Fitting a small binder to a helical surface of NHR-91

How does a small protein cover a greasy surface that is interrupted by threonines and bordered by charges? Burying nonpolar side chains helps, but every polar group buried along with them gives up water and needs compensation. That is the problem posed by this site on the ligand-binding domain of NHR-91, a nuclear hormone receptor from Caenorhabditis elegans.

The target sequence: SGKKLIKELVEMDCLDRLINLKGLRINPSANCDIAPACKRLTRIGDEIVEQLVEWTKTLPFFDELPVEAHTHLLTQRWAELVLLSAGYYACSVFTPDSPDTTEMIDETDEISFTNPQVNLRLLQNRLSLVLGKEIPLEHVAKEAGPLVTRFTTLLHSFSNLKVSPEAYVCIKAITLLHLSADSTLDRSIIDKVNTLQDHFVKTLQIHLHQPGEDAQTTSLAQILDWLPDLRNASSVLLHSKMFYVPFLLCKNPRRLVFDE

The starting binder, 78 residues long: MKFFFFSGEKREFRIKKFMKFLRKMMKKGGATFEDILEYAEEFISEFDDDDDDDKIFLYFQFRPLALIYYLLYRRRRR

In silico complex, binder last:
Amino acid sequence: SGKKLIKELVEMDCLDRLINLKGLRINPSANCDIAPACKRLTRIGDEIVEQLVEWTKTLPFFDELPVEAHTHLLTQRWAELVLLSAGYYACSVFTPDSPDTTEMIDETDEISFTNPQVNLRLLQNRLSLVLGKEIPLEHVAKEAGPLVTRFTTLLHSFSNLKVSPEAYVCIKAITLLHLSADSTLDRSIIDKVNTLQDHFVKTLQIHLHQPGEDAQTTSLAQILDWLPDLRNASSVLLHSKMFYVPFLLCKNPRRLVFDE
Amino acid sequence: MKFFFFSGEKREFRIKKFMKFLRKMMKKGGATFEDILEYAEEFISEFDDDDDDDKIFLYFQFRPLALIYYLLYRRRRR
Repeated sequence: SGKKLIKELVEMDCLDRLINLKGLRINPSANCDIAPACKRLTRIGDEIVEQLVEWTKTLPFFDELPVEAHTHLLTQRWAELVLLSAGYYACSVFTPDSPDTTEMIDETDEISFTNPQVNLRLLQNRLSLVLGKEIPLEHVAKEAGPLVTRFTTLLHSFSNLKVSPEAYVCIKAITLLHLSADSTLDRSIIDKVNTLQDHFVKTLQIHLHQPGEDAQTTSLAQILDWLPDLRNASSVLLHSKMFYVPFLLCKNPRRLVFDE
Repeated sequence: MKFFFFSGEKREFRIKKFMKFLRKMMKKGGATFEDILEYAEEFISEFDDDDDDDKIFLYFQFRPLALIYYLLYRRRRR
């Protein structure tokens, strides 16, 4: 049933591994003195892709689709999956616009859900730590400013959806299974992908209808109407050279312990 | 926004062409990831009219795609 499918998807999701990439660890004793900065950034990008591919292989429908379908879907949607994962993690760890969160920001250096300039300074600080050298703010603004601004806006709108873990895994599957109108896949494969996506949409709708959780403040239509914003933000991410920025911004400084 | 539309159309054509070559390489088999990257560099050089920044940008666009293809085709879940 849909409840069994959701439970399986929640259990198999490896959000922590995607957020806590080895190359993005802020531990000063880590790999800061091993590789040149440009090769280190390239490896971080590779880790993101590796984690997304491993996640795809854990999906219960993985064996139902041929390799050409999986490659088509993931090559089209991987940037959306990066943004969605980072956004969900931030919403699950941090509290937007909370007075208590404001006090912790002064000590812990946390992402802002509303202020891109705070996030740009946060990115500057964390990128400098990862690379082991001081990066000027104006350089970071030139290279990542548009991405930081768009991600901050996306994060704010996503936080208003108040997505549960069950809804999140459904939205992730719906996102992966979204085919463009001009897809070149065989018709039988297109039909299978669309059928799978419809199943997750129905499963999400059933989950949102349940009382007693915050699901009643958010409708299926609101979530589906947000997906184009995610897609538009992914274009900004793809145009940048810094695919890791959402993860670096969303890391929890109080949980940057290596053994977690 | 005008920049994104113009650049996006040119980028999509180059990406689709690169992915066709990737598919052929993966079906043939035997290619290492380094072999694919060498091909990507040769493919980018065919667009020599672009600045060095444009070539670097294209390389960062192609690398995630190449890795997705390589990892999914090479080691399917068994």

Every structure and binding effect described here is computed, and none is measured. The binder lays its third helix across the site. Changes always refer to the binder, and each variant is compared with the parent, the best design so far.

We begin with L65F and I68V in that helix. Both original residues touch the target's T75, and the isoleucine also reaches target L74 and W78. The calculation strongly disfavors the pair. The phenylalanine keeps T75, while the valine gains target T71 but loses W78. Shortening a side chain beside that tryptophan may be costly, though neither change is tested alone.

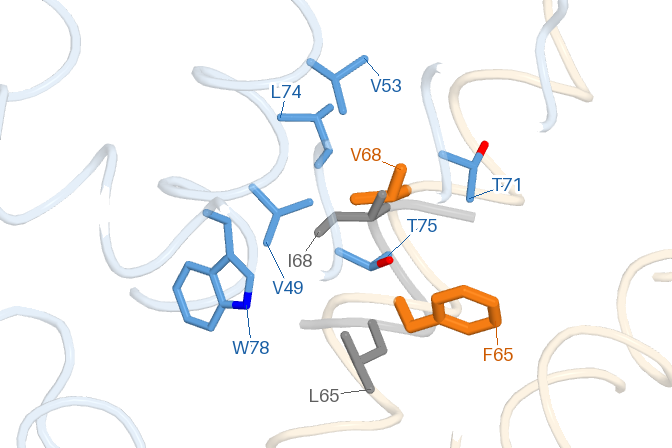
I68V and L65F near target L74, T75 and W78, with old side chains in gray, new ones in orange and target residues in blue. Throughout, dashed lines are the polar contacts of just the one model drawn; the text follows the consensus of the predictions, so the two can differ.

Next come F5R, at a loop position with no steady target contact, and R75E, where the arginine only grazes target K57. Predicted affinity is higher, and this variant becomes the parent. The new arginine makes no steady contact either, but the glutamate forms a salt bridge with K57. Replacing like charges with opposite ones is the likeliest explanation.

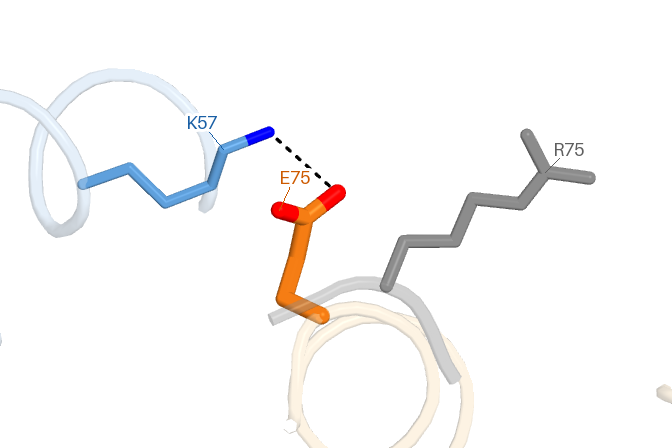
R75E beside target K57.

F57L replaces a ring resting on target H239, and Y73E replaces one covering target V67 and T71. The pair is predicted to be neutral, so the parent stays. The leucine spreads over H239, S240 and K241, while the glutamate just brushes V67. Either both rings are dispensable or a gain offsets a loss.

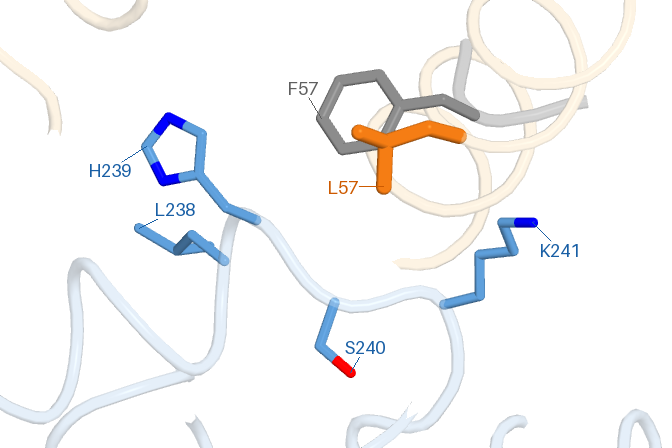
F57L with target L238, H239, S240 and K241.

M19V shortens a first-helix residue lying against target T75. With it comes Q61L, whose glutamine hydrogen bonds to the backbone of target L238. Predicted affinity hardly moves, and neither change is kept. Both interactions disappear, but binder R76 gains hydrogen bonds to the target backbone at F62 and L65, perhaps compensating.

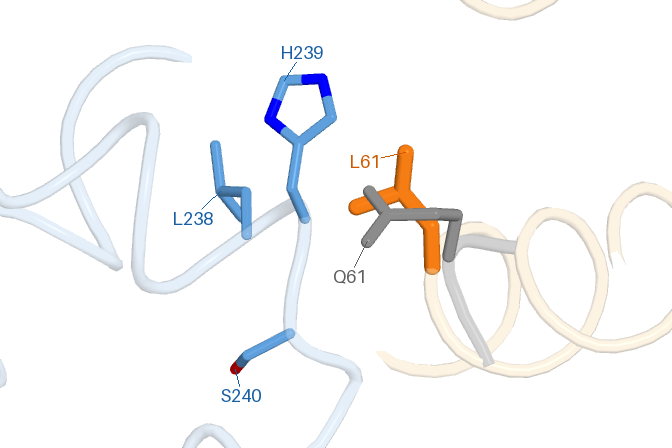
Q61L with target L238, H239 and S240.

In Y69H and L71N, the tyrosine starts on target T71 and T75, the leucine on target E50 and V53. The calculation shows no clear preference, leaving the parent in place. The histidine retains T71 and the asparagine V53. Small packing gains elsewhere, including binder L72 against target F62, may balance the losses.

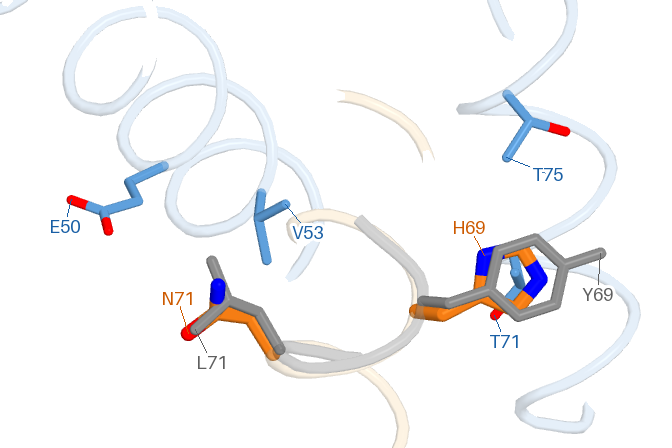
L71N and Y69H with target E50, V53, T71 and T75.

Y69K revisits that tyrosine, alongside L67I, whose leucine sits against target D46 and V49. The predicted effect is strongly negative, and the binder has no reliable placement. Lysine brings a charge where a flat ring lay, and isoleucine branches close to the helix backbone. Either could upset the fit.

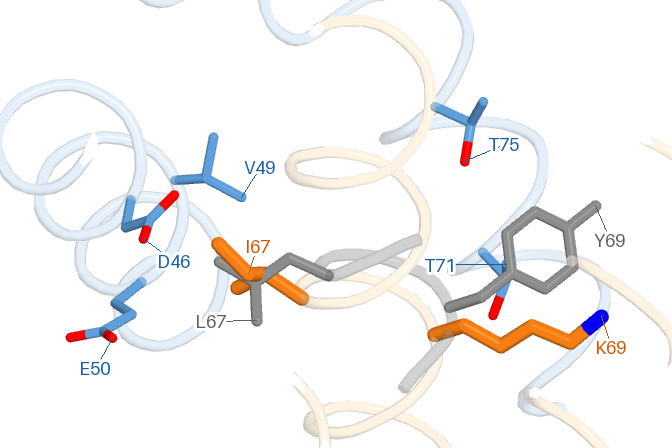
L67I and Y69K with target D46, V49, E50, T71 and T75.

L72I alters a leucine nestled among target V53, H70 and T71, while R76V replaces an arginine on target V67. Predicted affinity is essentially unchanged, and the parent is retained. These contacts all survive, and the isoleucine adds target L74. Position 72 seems to accept another nonpolar shape.

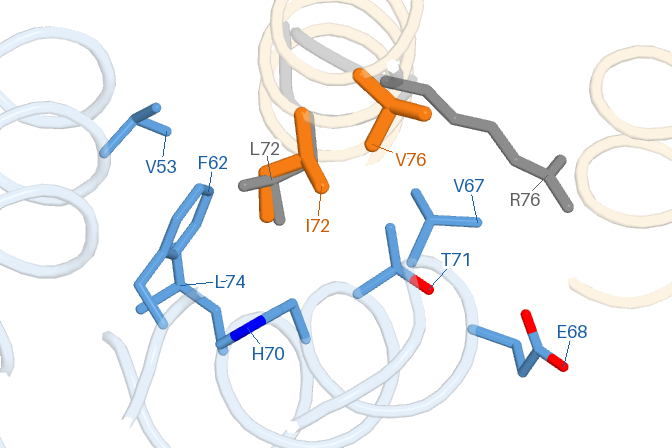
L72I and R76V with target V53, F62, V67, H70, T71 and L74.

The following variant combines P64M and I68K. Both original residues touch target W78, with the isoleucine also meeting target V49, L74 and T75. This is predicted to be highly deleterious. No convincing complex emerges, plausibly because the lysine puts a charge in a greasy pocket, although the larger methionine may contribute.

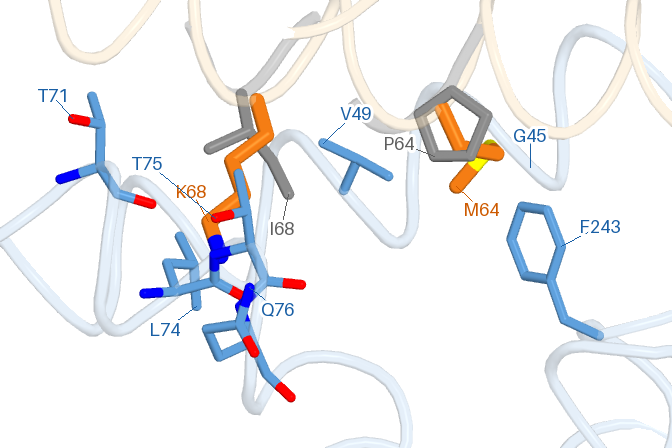
I68K and P64M laid onto the parent's pose, near target V49, L74, T75 and F243.

F60M removes a ring from target K241, and L72F introduces one where leucine meets target V53, H70 and T71. The predicted effect is neutral, and neither is carried forward. The methionine makes only glancing contact, but the phenylalanine extends to target T56 and L74, and binder D53 forms a salt bridge with K241. There appears to be room at 72, without a clear reward for filling it.

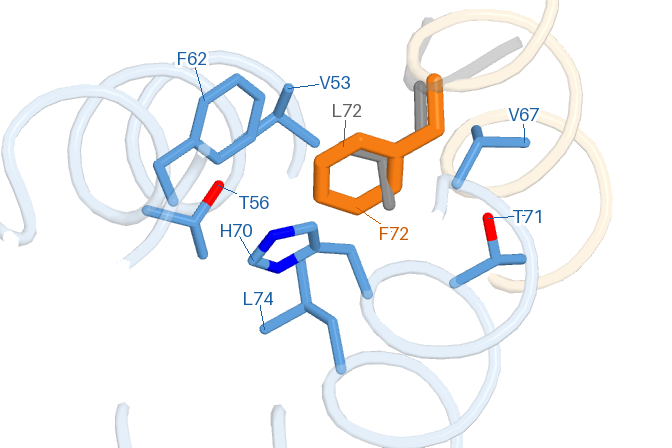
L72F with target V53, T56, H70, T71 and L74.

I56A trims a residue that skims target K241, and Y73L replaces the tyrosine on target V67 and T71. Predicted affinity is lower. The alanine has no steady contact, the leucine trades T71 for target E68, and binder L72 loses target H70. Since losing this tyrosine was tolerated earlier, these contacts do not settle the cause.

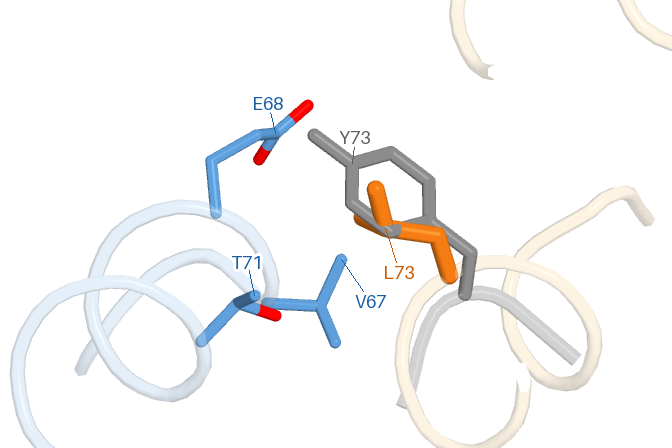
Y73L with target V67, E68 and T71.

M19V returns, again replacing the methionine on target T75, now with I68D in the pocket of target V49, L74, T75 and W78. The variant is heavily disfavored by the calculation, and its position on the target is uncertain. M19V was tolerated before, so suspicion falls on the aspartate, whose charge would be expensive to bury.

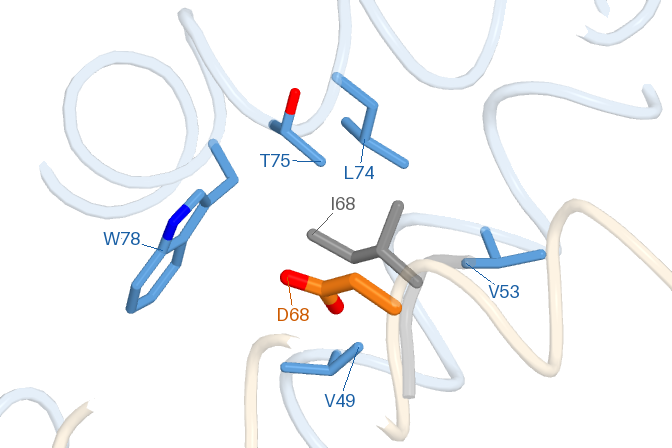
I68D laid onto the parent's pose, among target V49, V53, L74, T75 and W78.

Q61F replaces the glutamine bonded to the backbone of target L238, and Y69Q the tyrosine on target T71 and T75. Predicted affinity is much lower. The phenylalanine leans on L238, the new glutamine keeps only T71, and binder M19 and Y73 lose their threonine contacts. Earlier neutral variants also gave up the hydrogen bond or position 69's contact with T75, so a broader loosening may be responsible.

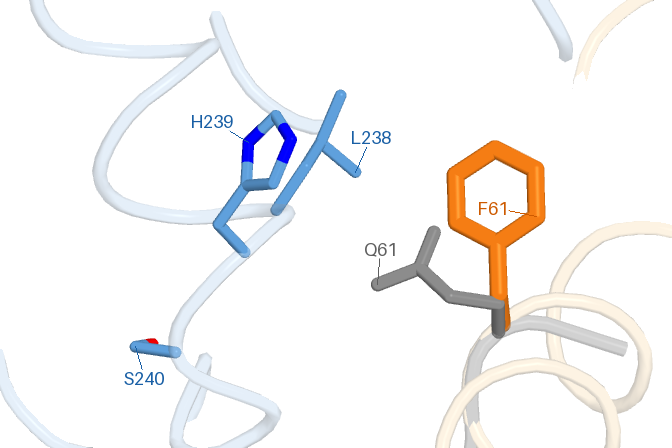
Q61F with target L238, H239 and S240.

Then come R63N and L72R. The original arginine touches target T42 and forms a salt bridge with target D46, and the leucine lies among target V53, H70 and T71. The predicted effect is severely negative, with no dependable binding geometry. Removing a paired charge and adding one in a snug, uncharged position could both hurt.

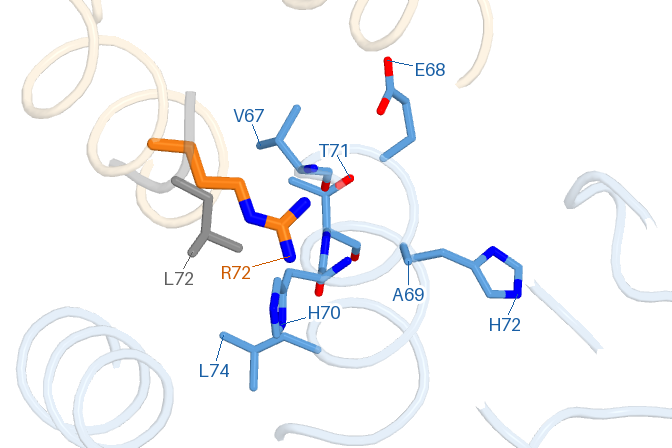
L72R laid onto the parent's pose, near target V67, H70, T71 and L74.

L71Y enlarges the leucine on target E50 and V53, while Y73E again replaces the ring on target V67 and T71. The calculation disfavors this by a wide margin. The new tyrosine hydrogen bonds to E50 and the glutamate to T71, but their positions lose V53 and V67. Hydrogen bonds that compete with water may be poor substitutes for nonpolar packing.

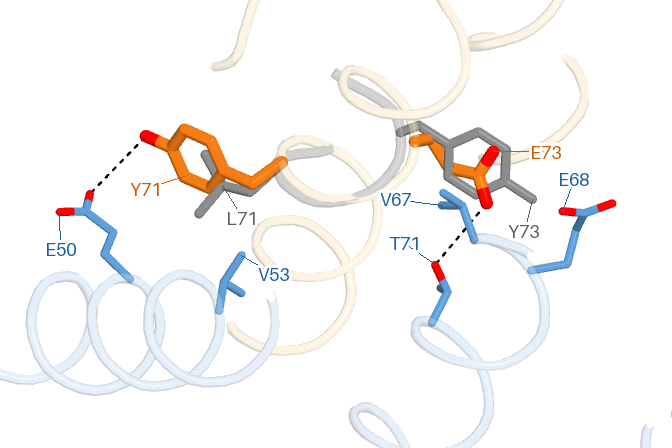
L71Y and Y73E with target E50, V53, V67, E68 and T71.

R63Y replaces the arginine paired with target D46, and L65R the leucine on target T75. Together they are predicted to be very deleterious. The binder cannot be placed with confidence. Tyrosine cannot supply the salt bridge, and a charge at 65 may be unwelcome so near the nonpolar center.

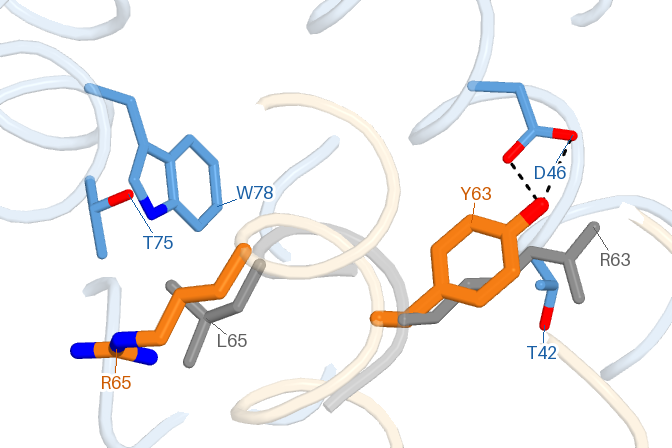
R63Y and L65R with target T42, D46, T75 and W78.

L65Y changes the same leucine on target T75, accompanied by R76F, whose arginine rests on target V67. The pair is favored by the calculation and becomes the parent. The tyrosine keeps T75 and both packs against and hydrogen bonds to target W78. The phenylalanine covers target F62, P66, V67 and H70. Both plausibly help by extending the interface while preserving existing packing.

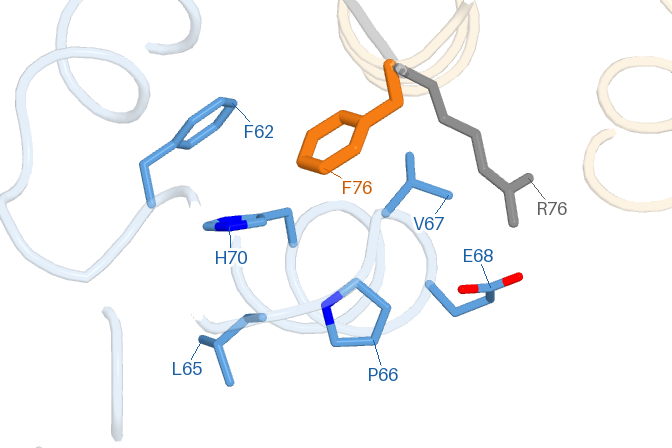
R76F with target F62, L65, P66, V67, E68 and H70.

On this parent, Y69Q and Y73H replace the tyrosines that share target T71. Predicted affinity is far lower. The glutamine loses target T75, and the histidine keeps only target V67. Each tyrosine was replaceable in an earlier variant, but losing both may uncover too much, or glutamine may simply suit 69 poorly.

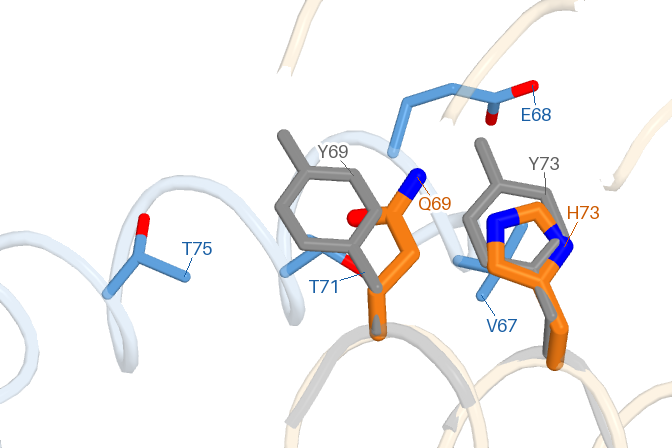
Y73H and Y69Q with target V67, E68, T71 and T75.

Near the binder's N terminus, F4Y changes a residue with no steady target contact, and G8E a glycine that scarcely reaches target H239. The predicted effect is positive, and both are kept. Both new side chains meet H239, the glutamate with a hydrogen bond, and binder F3 settles onto target E143, A144 and P146. Together they seem to anchor an additional patch.

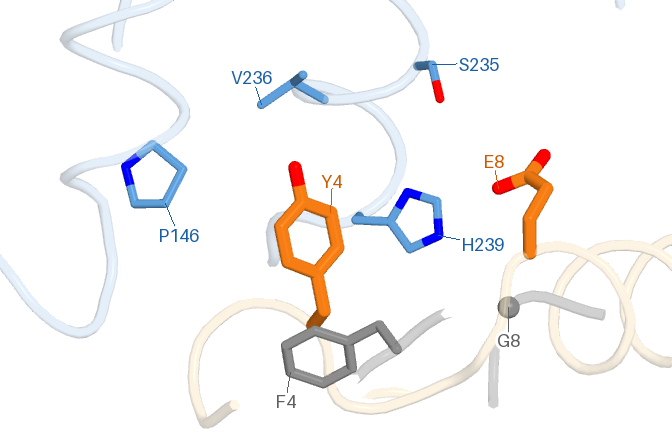
G8E and F4Y with target P146, S235, V236 and H239.

That variant is the best overall. It carries F4Y, F5R, G8E, L65Y, R75E and R76F, has a confidently modelled interface, and is predicted to bind far better than the starting design.

The final sequence: MKFYRFSEEKREFRIKKFMKFLRKMMKKGGATFEDILEYAEEFISEFDDDDDDDKIFLYFQFRPYALIYYLLYREFRR

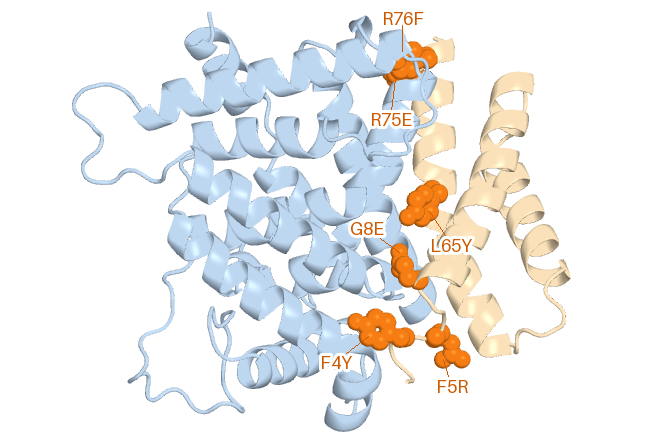
The final complex, with the target in pale blue, the binder in pale orange and side chains that differ from the start as orange spheres.

The predictions favor a nonpolar center on the binder's third helix: isoleucine at 68 against target L74 and W78, flanked by P64, L67 and L71, with a hydrophobic side chain at 72. Around it they favor aromatic rings, with binder Y65 on target W78, Y69 and Y73 over target T71, and F76 beside target F62. Polar groups do best at the rim with a partner: binder R63 with target D46, E75 with target K57, and E8 with target H239, where Y4 and neighboring F3 extend the interface. Because the changes came in pairs, individual contributions remain inferences. Still, the calculations argue against charges at binder positions 65, 68, 69 and 72, against shrinking I68 or giving up R63, and against trading nonpolar packing for hydrogen bonds.